Scientist: This site on the Parabacteroides plasmid stabilization system protein, of the RelE/ParE family, mixes aromatic and aliphatic side chains with charged ones. How does a minibinder cover the greasy parts while satisfying the charges?

The target sequence: MRVIWQESVQCDIETAFLEGLARFGEKVAKRFFVHIWDYDSRLAAFPYMGKVECFLSGSSKEYRSLVVHNHYKLIYRVSEEEDTVYVVALWDTRRNPQDMDAGLSDDRE

The starting binder: HINLQMLGMALRAKKLASDHPGLQRELVKQMSMRVQGLSEEEGAEKIAAAGGDLDEALRVLFDEAKASVDDEDTKRQLQELKDNHFQ

Here is the predicted structure of the unmutated complex.
């Protein structure tokens, strides 16, 4: 299955990488960056590995999540029709879960 | 099938780590490995073959990727991405 990472997710990964580099050094930053991008092949092979997110309201789209770091989830959906996984958010799990739905408004359109 | 997003990320990794030469080299290697399906040893050989010149290693990556596809639209996108980075 093809995997498409929304540009906002790519930008957020880069921001988190730079933050980790500044705070924790090169080894931590490298591990984070490589680990996150390894999900490209894993989601391509196992698109349903993440759990269904019950807190996402009103949408015809079913979102799934994967914990990929101590305080980050990838939020994604599977389109069987398009044979494609869409990675739509890098979510900071320290935030209020109800804010997650607001952050997905662009994908729902 | 060439993963254009992973190719683009190899370029971005070089830029992101510009102040950290060891990290920069390692990230370019790791992302290149994922683009081409290379082992750790094969990835290290690609970097070494370029003499440690990451711009040359990335040029080779783009040239090999472009040669591996038949689709002219994809070839054009690869060339544009390469030109934008090395211009």
């Amino acid at each position: 299955m093809r995997v498409i990472w929304q540009e906002s997710v790519q930008c957020d990964i880069e921001t988190a990488f730079l933050e980790g580099l500044a705070r924790f050094g090169e080894k931590v930053a490298k591990r984070f960056f490589v680990h996150i991008w390894d999900y490209d092949s894993r989601l391509a092979a196992f698109p349903y590995m993440g759990k269904v997110e019950c807190f996402l309201s009103g949408s015809s789209k079913e979102y799934r999540s994967l914990v990929v770091h101590n305080h980050y989830k990838l939020i994604y959906r599977v389109s069987e029709e398009e044979d494609t996984v869409y990675v739509v958010a890098l979510w900071d799990t320290r935030r209020n879960p109800q804010d997650m739905d607001a952050g997905l408004s662009d994908d729902r359109e | 099938h060439i993963n254009l997003q992973m190719l683009g990320m190899a370029l971005r990794a070089k830029k992101l780590a510009s102040d950290h030469p060891g990290l920069q080299r390692e990230l370019v290697k790791q992302m290149s490995m994922r683009v081409q399906g290379l082992s750790e040893e094969e990835g290290a050989e690609k970097i070494a073959a370029a003499g440690g010149d990451l711009d040359e290693a990335l040029r080779v990556l783009f040239d090999e990727a472009k040669a591996s596809v038949d689709d002219e639209d994809t070839k054009r996108q690869l060339q544009e991405l390469k030109d934008n980075h090395f211009q």

Colleague: It sets two helices against a mostly helical surface. All structures and effects here are computed, not measured, and come from comparing predicted interfaces. Each variant is judged against the parent sequence, the best design up to that point.

Scientist: What does M31W do in the binder's second helix?

Colleague: The predicted effect is neutral. Met31 lies against target Phe33 and Trp37, and tryptophan keeps both while adding Val34. Binder Met9 and Leu27 lose contact with target Gln10 and Lys30 respectively, perhaps offsetting that gain. Methionine stays.

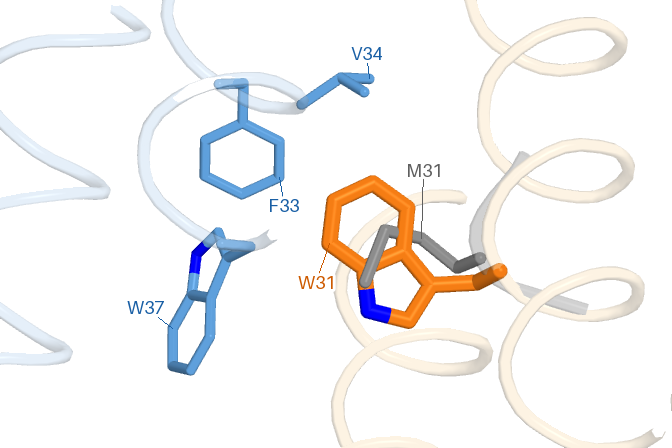
M31W beside target Phe33, Val34 and Trp37, with the old side chain gray, the new one orange and target residues blue. Dashes in these pictures mark polar contacts in a single prediction; the text goes by what most predictions agree on, which may be fewer bonds.

Scientist: And R12K, in the first helix?

Colleague: The modelled interface holds level. Arg12 forms salt bridges with target Glu7 and Glu14 and a hydrogen bond with Gln10. Lysine retains only the Glu14 bridge, suggesting that the other links add little. The parent sequence keeps arginine.

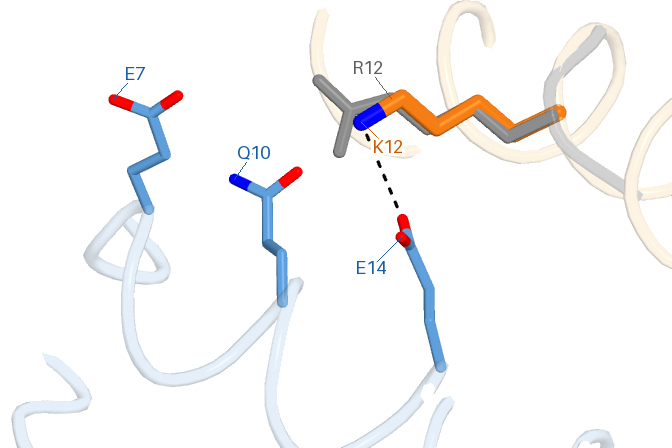
R12K with target Glu7, Gln10 and Glu14.

Scientist: What about Q5M, near the start of that helix?

Colleague: It makes no appreciable predicted difference. Gln5 touches target Ile4 and Trp5 and hydrogen-bonds to the Trp5 backbone. Methionine cannot make that bond and instead rests against target Trp5, Gln10 and Trp37, while binder Met9 and Met31 rearrange their contacts. The trade appears even, and Gln5 remains.

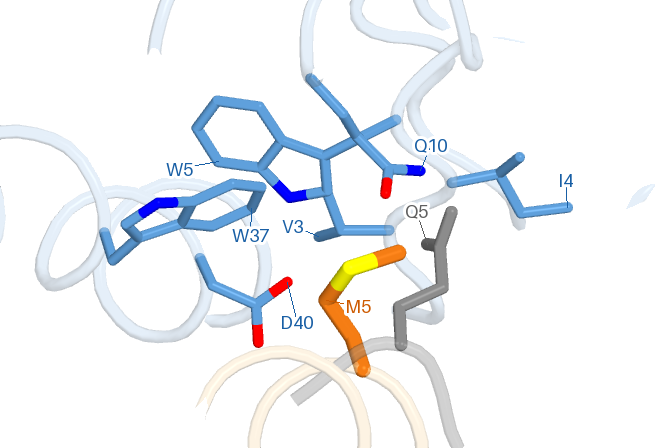
Q5M among target Val3, Ile4, Trp5, Gln10, Trp37 and Asp40.

Scientist: Next door, how does M6K fare?

Colleague: The modelled interface deteriorates. Met6 contacts target Trp37 and Asp40. Lysine gains a salt bridge to Asp40 but leaves Trp37, so the charge pair apparently cannot repay the lost nonpolar contact with the indole ring. It is not kept.

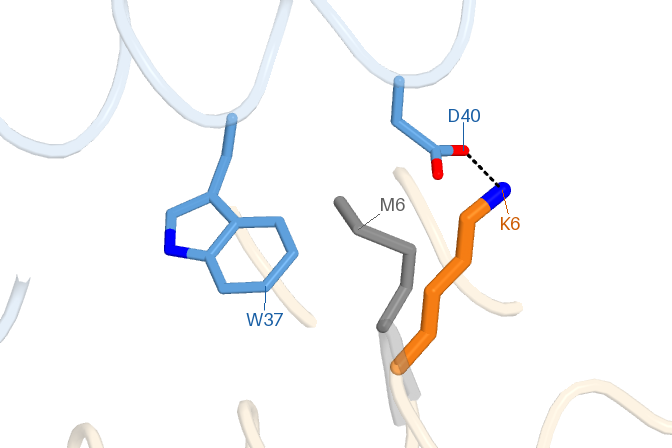
M6K with target Trp37 and Asp40.

Scientist: And M6I at the same position?

Colleague: The predicted effect is positive. Isoleucine keeps target Trp37 and Asp40 and adds Trp5. Binder Asn3 gains a hydrogen bond to the target Val3 backbone, and binder Met9 shifts from target Trp37 to Trp5, although binder Leu16 and Leu27 lose some aromatic contact. A compact, branched hydrophobe may seat this end of the helix better. Ile6 enters the parent sequence.

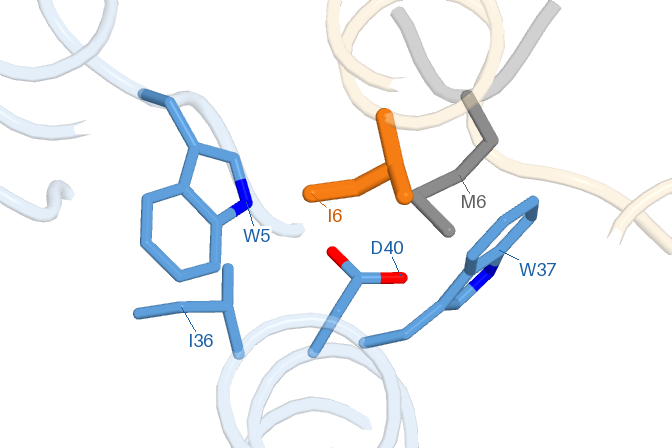
M6I with target Trp5, Ile36, Trp37 and Asp40.

Scientist: What happens with L27Y, in the second helix?

Colleague: The predicted effect is strongly negative. In the current parent sequence, Leu27 only grazes target Phe17 and Phe33, and with tyrosine the binder cannot be placed reliably. Light contact need not mean spare room: the polar-tipped ring may be too bulky, though no dependable structure shows this. Leucine stays.

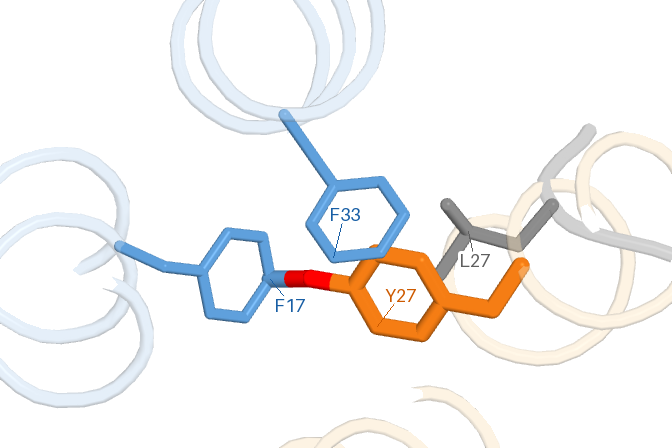
L27Y near target Phe17 and Phe33.

Scientist: How about A17I, late in the first helix?

Colleague: The modelled interface is about as good as before. Ala17 just brushes target Leu21, whereas isoleucine meets both Leu21 and Phe17. Binder Leu27 gains target Phe33, but binder Leu16 loses target Glu14. The added hydrophobic contact brings no clear benefit, so alanine remains.

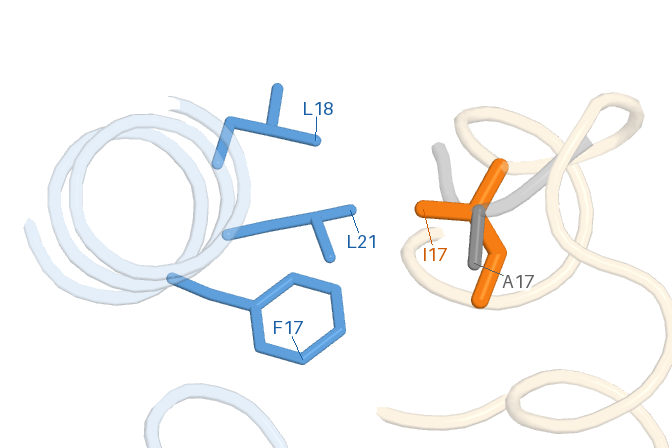
A17I with target Phe17, Leu18 and Leu21.

Scientist: And A17F there?

Colleague: The modelled interface deteriorates sharply. Alanine's faint contact with target Leu21 gives way to a complex with no trustworthy arrangement. Since isoleucine fits, I infer that the position tolerates some growth but not a rigid aromatic ring. The mutation is dropped.

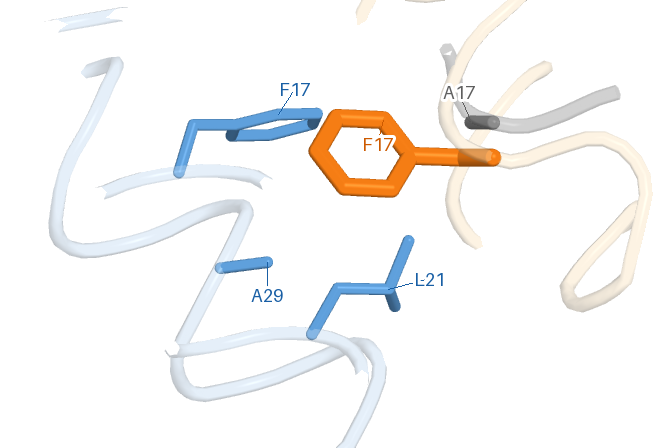
A17F, laid onto the earlier design's pose, with target Phe17, Leu21 and Ala29.

Scientist: Returning to binder position 6, what does I6Y give?

Colleague: A large negative predicted effect. Tyrosine swaps isoleucine's contacts with target Trp5, Trp37 and Asp40 for a hydrogen bond to the Trp37 backbone. Binder Asn3 and Gln5 also lose their hydrogen bonds to the target backbone, and new contacts from binder Gln5 and Met9 fail to compensate. The ring probably displaces this end of the helix. Ile6 stays.

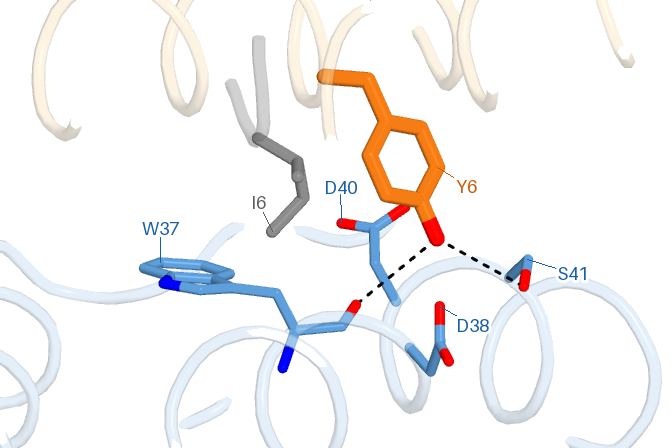
I6Y, with the old binder laid onto the new pose, beside target Trp37, Asp38, Asp40 and Ser41.

Scientist: What about N3Y, in the loop before the first helix?

Colleague: Here the modelled interface deteriorates severely. Asn3 hydrogen-bonds to target Asp40 and the Val3 backbone, while the tyrosine variant has no reliably predicted placement. A short amide can bridge neighbouring polar groups in a way a long phenol probably cannot. Asparagine is retained.

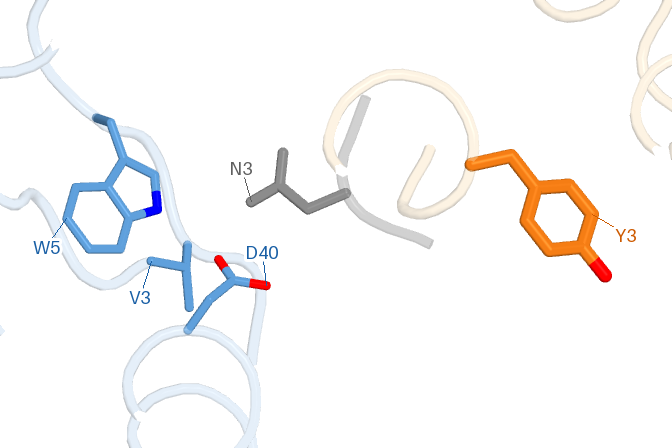
N3Y, laid onto the earlier design's pose, with target Val3, Trp5 and Asp40.

Scientist: How does K14F, midway along the first helix, turn out?

Colleague: The modelled interface improves. Neither lysine nor phenylalanine touches the target steadily, though neighbouring binder Ala13 gains contact with target Phe33. The contacts leave the result largely unexplained; an indirect effect on how the helix sits is possible. Phe14 joins Ile6 in the parent sequence.

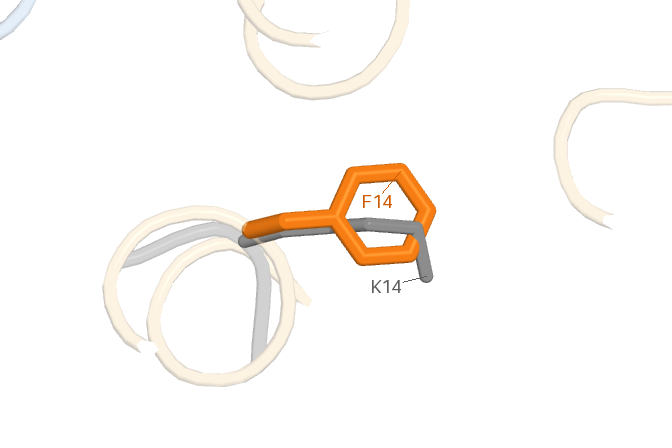
K14F, with no target residue close enough to be drawn.

Scientist: And Q30M, in the second helix?

Colleague: Its predicted effect is negligible. Gln30 rests against target Val34. Methionine extends that to Phe33 and Trp37, and binder Ile6 picks up target Ile36. A flexible hydrophobe suits such neighbours chemically, yet the wider coverage yields no evident advantage. Glutamine stays.

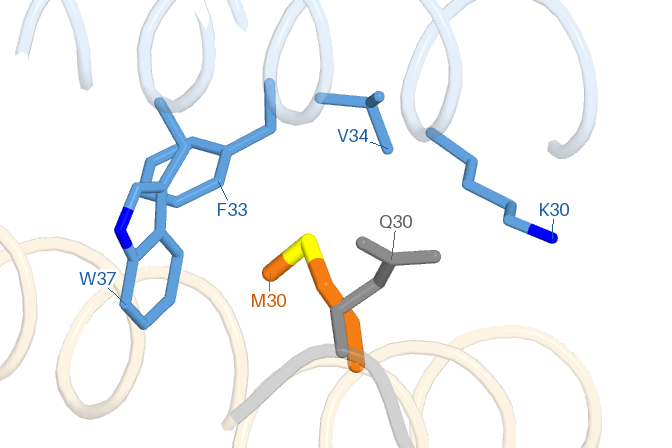
Q30M with target Lys30, Phe33, Val34 and Trp37.

Scientist: One helical turn along, what does R34F do?

Colleague: The predicted effect is negative. Arg34 lies against target Trp37 and forms a salt bridge with Asp38. Phenylalanine preserves the Trp37 contact but cannot pair with the acid, and binder Leu16 also loses target Phe17. It is not adopted.

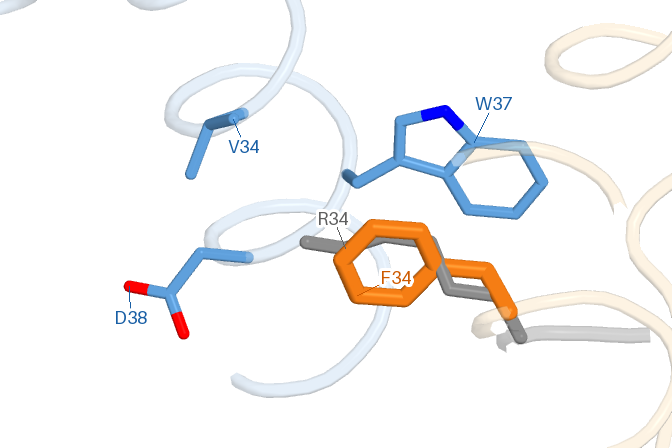
R34F with target Val34, Trp37 and Asp38.

Scientist: What if the mutation is R34A?

Colleague: The modelled interface deteriorates with that too. Alanine still touches target Trp37, as binder Ile2 now does, but the Asp38 bridge is gone. Large and small replacements share that loss, pointing to the charge pair as the likely cause. Arg34 remains.

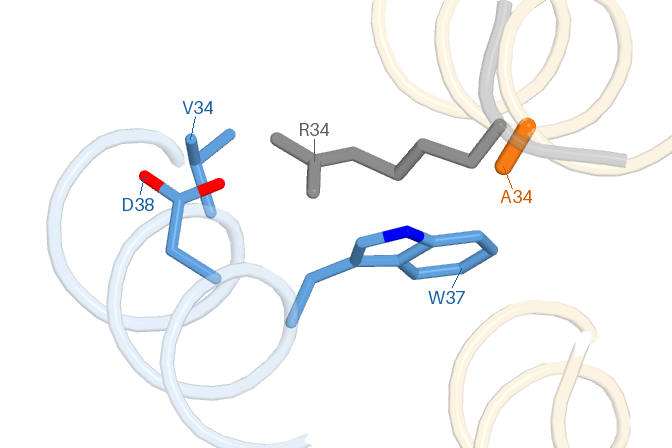
R34A with target Val34, Trp37 and Asp38.

Scientist: How does E26P, earlier in that helix, compare?

Colleague: The predicted effect is essentially nil. Binder Glu26 touches target Lys30 and forms a salt bridge with it; proline keeps only the touch. This bridge therefore seems dispensable, and even proline, which can disrupt helices, is tolerated. The parent sequence is unchanged.

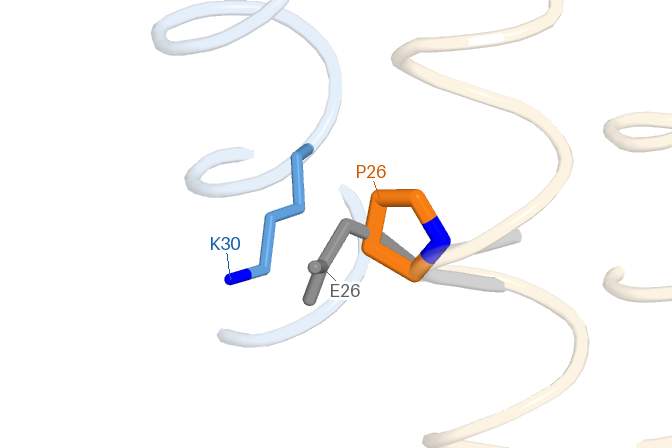
E26P beside target Lys30.

Scientist: And L23H, near the start of the second helix?

Colleague: The modelled interface deteriorates markedly. Leu23 nestles among target Phe17, Leu21, Glu26 and Lys30, and its backbone hydrogen-bonds to that glutamate. Histidine adds target Ala29 but loses Leu21 and the hydrogen bond. A flat, polar ring probably fills this hydrophobic hollow poorly, so leucine is kept.

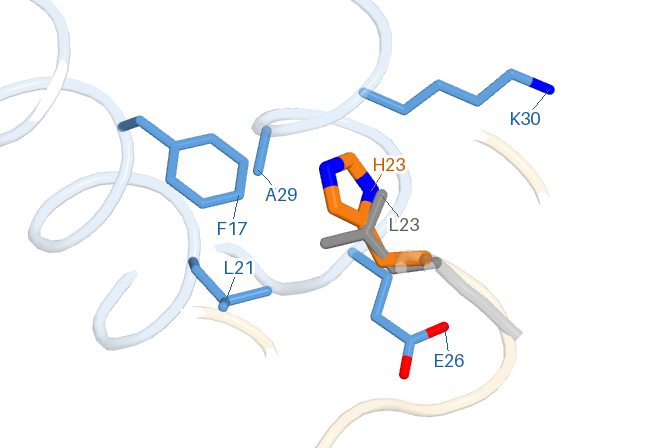
L23H among target Phe17, Leu21, Glu26, Ala29 and Lys30.

Scientist: What comes of Q30I?

Colleague: The modelled interface neither improves nor deteriorates appreciably. Isoleucine adds target Lys30 and Trp37 to glutamine's Val34 contact, while binder Ala13 loses target Phe33. Together with the methionine result, this suggests a permissive position. Gln30 stays.

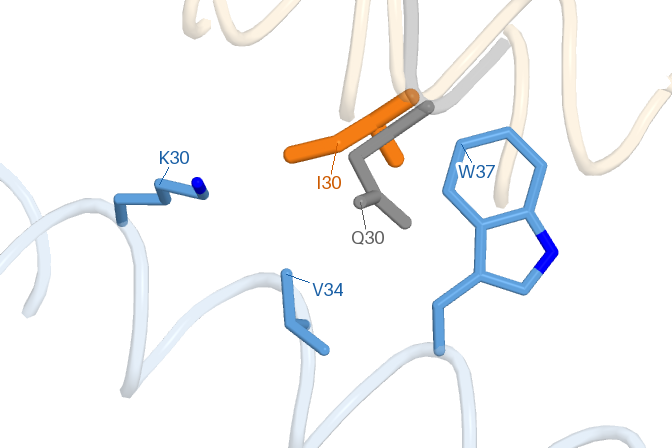
Q30I with target Lys30, Val34 and Trp37.

Scientist: What about H20F, in the loop between the helices?

Colleague: The predicted effect is about neutral. His20 sits against target Leu21 and Glu26 and hydrogen-bonds to the latter. Phenylalanine keeps both contacts without the bond, so a ring covering this spot may be enough. Histidine remains.

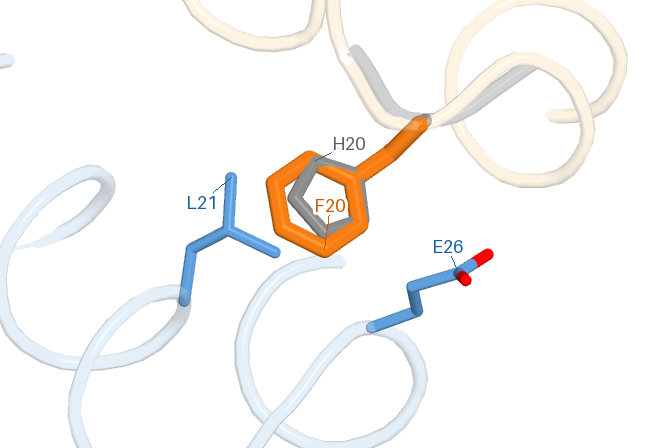
H20F with target Leu21 and Glu26.

Scientist: How does Q5M behave now that the parent sequence carries M6I/K14F?

Colleague: Again the modelled interface holds steady. Glutamine's hydrogen bond to the target Trp5 backbone is exchanged for nonpolar contact with Ile4 and Trp5. The two kinds of interaction appear comparable in both backgrounds, and the mutation is not carried forward.

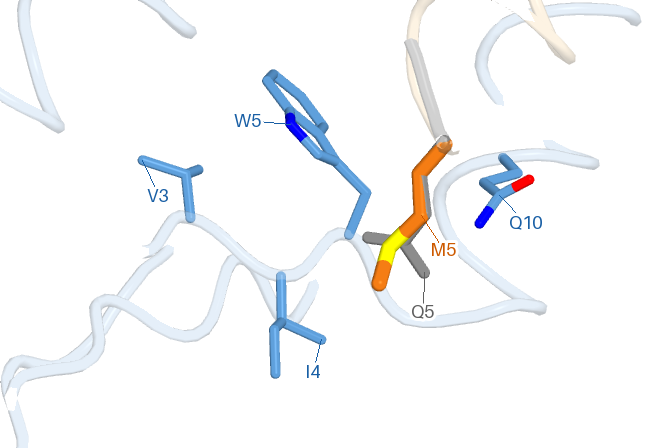
Q5M with target Val3, Ile4, Trp5 and Gln10.

Scientist: Which design is best overall?

Colleague: The one carrying M6I/K14F. Its modelled interface improves greatly on the start and is predicted with confidence, though real binding is unknown.

Its sequence: HINLQILGMALRAFKLASDHPGLQRELVKQMSMRVQGLSEEEGAEKIAAAGGDLDEALRVLFDEAKASVDDEDTKRQLQELKDNHFQ

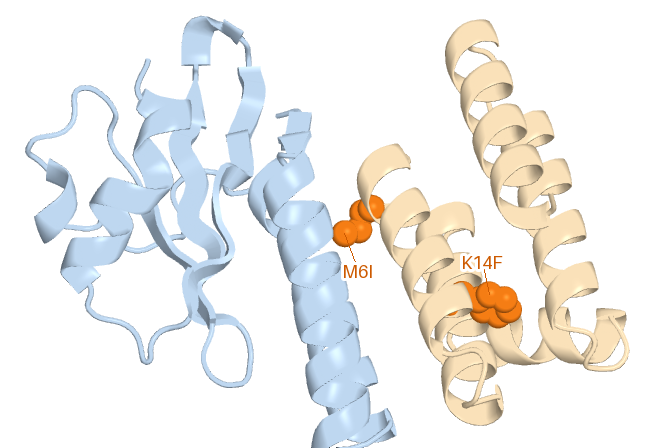
The whole final complex, with the target pale blue, the binder pale orange and side chains that differ from the start as orange spheres.

Scientist: So what does this target want from a binder?

Colleague: The predictions favor aliphatic side chains against its hydrophobic surface, with well-placed polar partners alongside. Binder Ile6 meets target Trp5 and Trp37, and binder Leu23 sits by target Phe17 and Leu21. Binder Met9, Ala10, Ala13 and Leu16 cover the stretch between, though they are not varied here. Binder position 3 favors a small hydrogen-bonding side chain for target Val3 and Asp40, and position 34 a positive charge for target Asp38. Phenylalanine at binder position 14 helps, apparently indirectly.

Binder positions 5, 12, 20, 26, 30 and 31 accept the replacements tried without gain, so extra contact alone is a poor guide. The predictions argue against the aromatic rings tried at binder positions 3, 6, 17, 23 and 27, against lysine at 6, and against removing the charge at 34.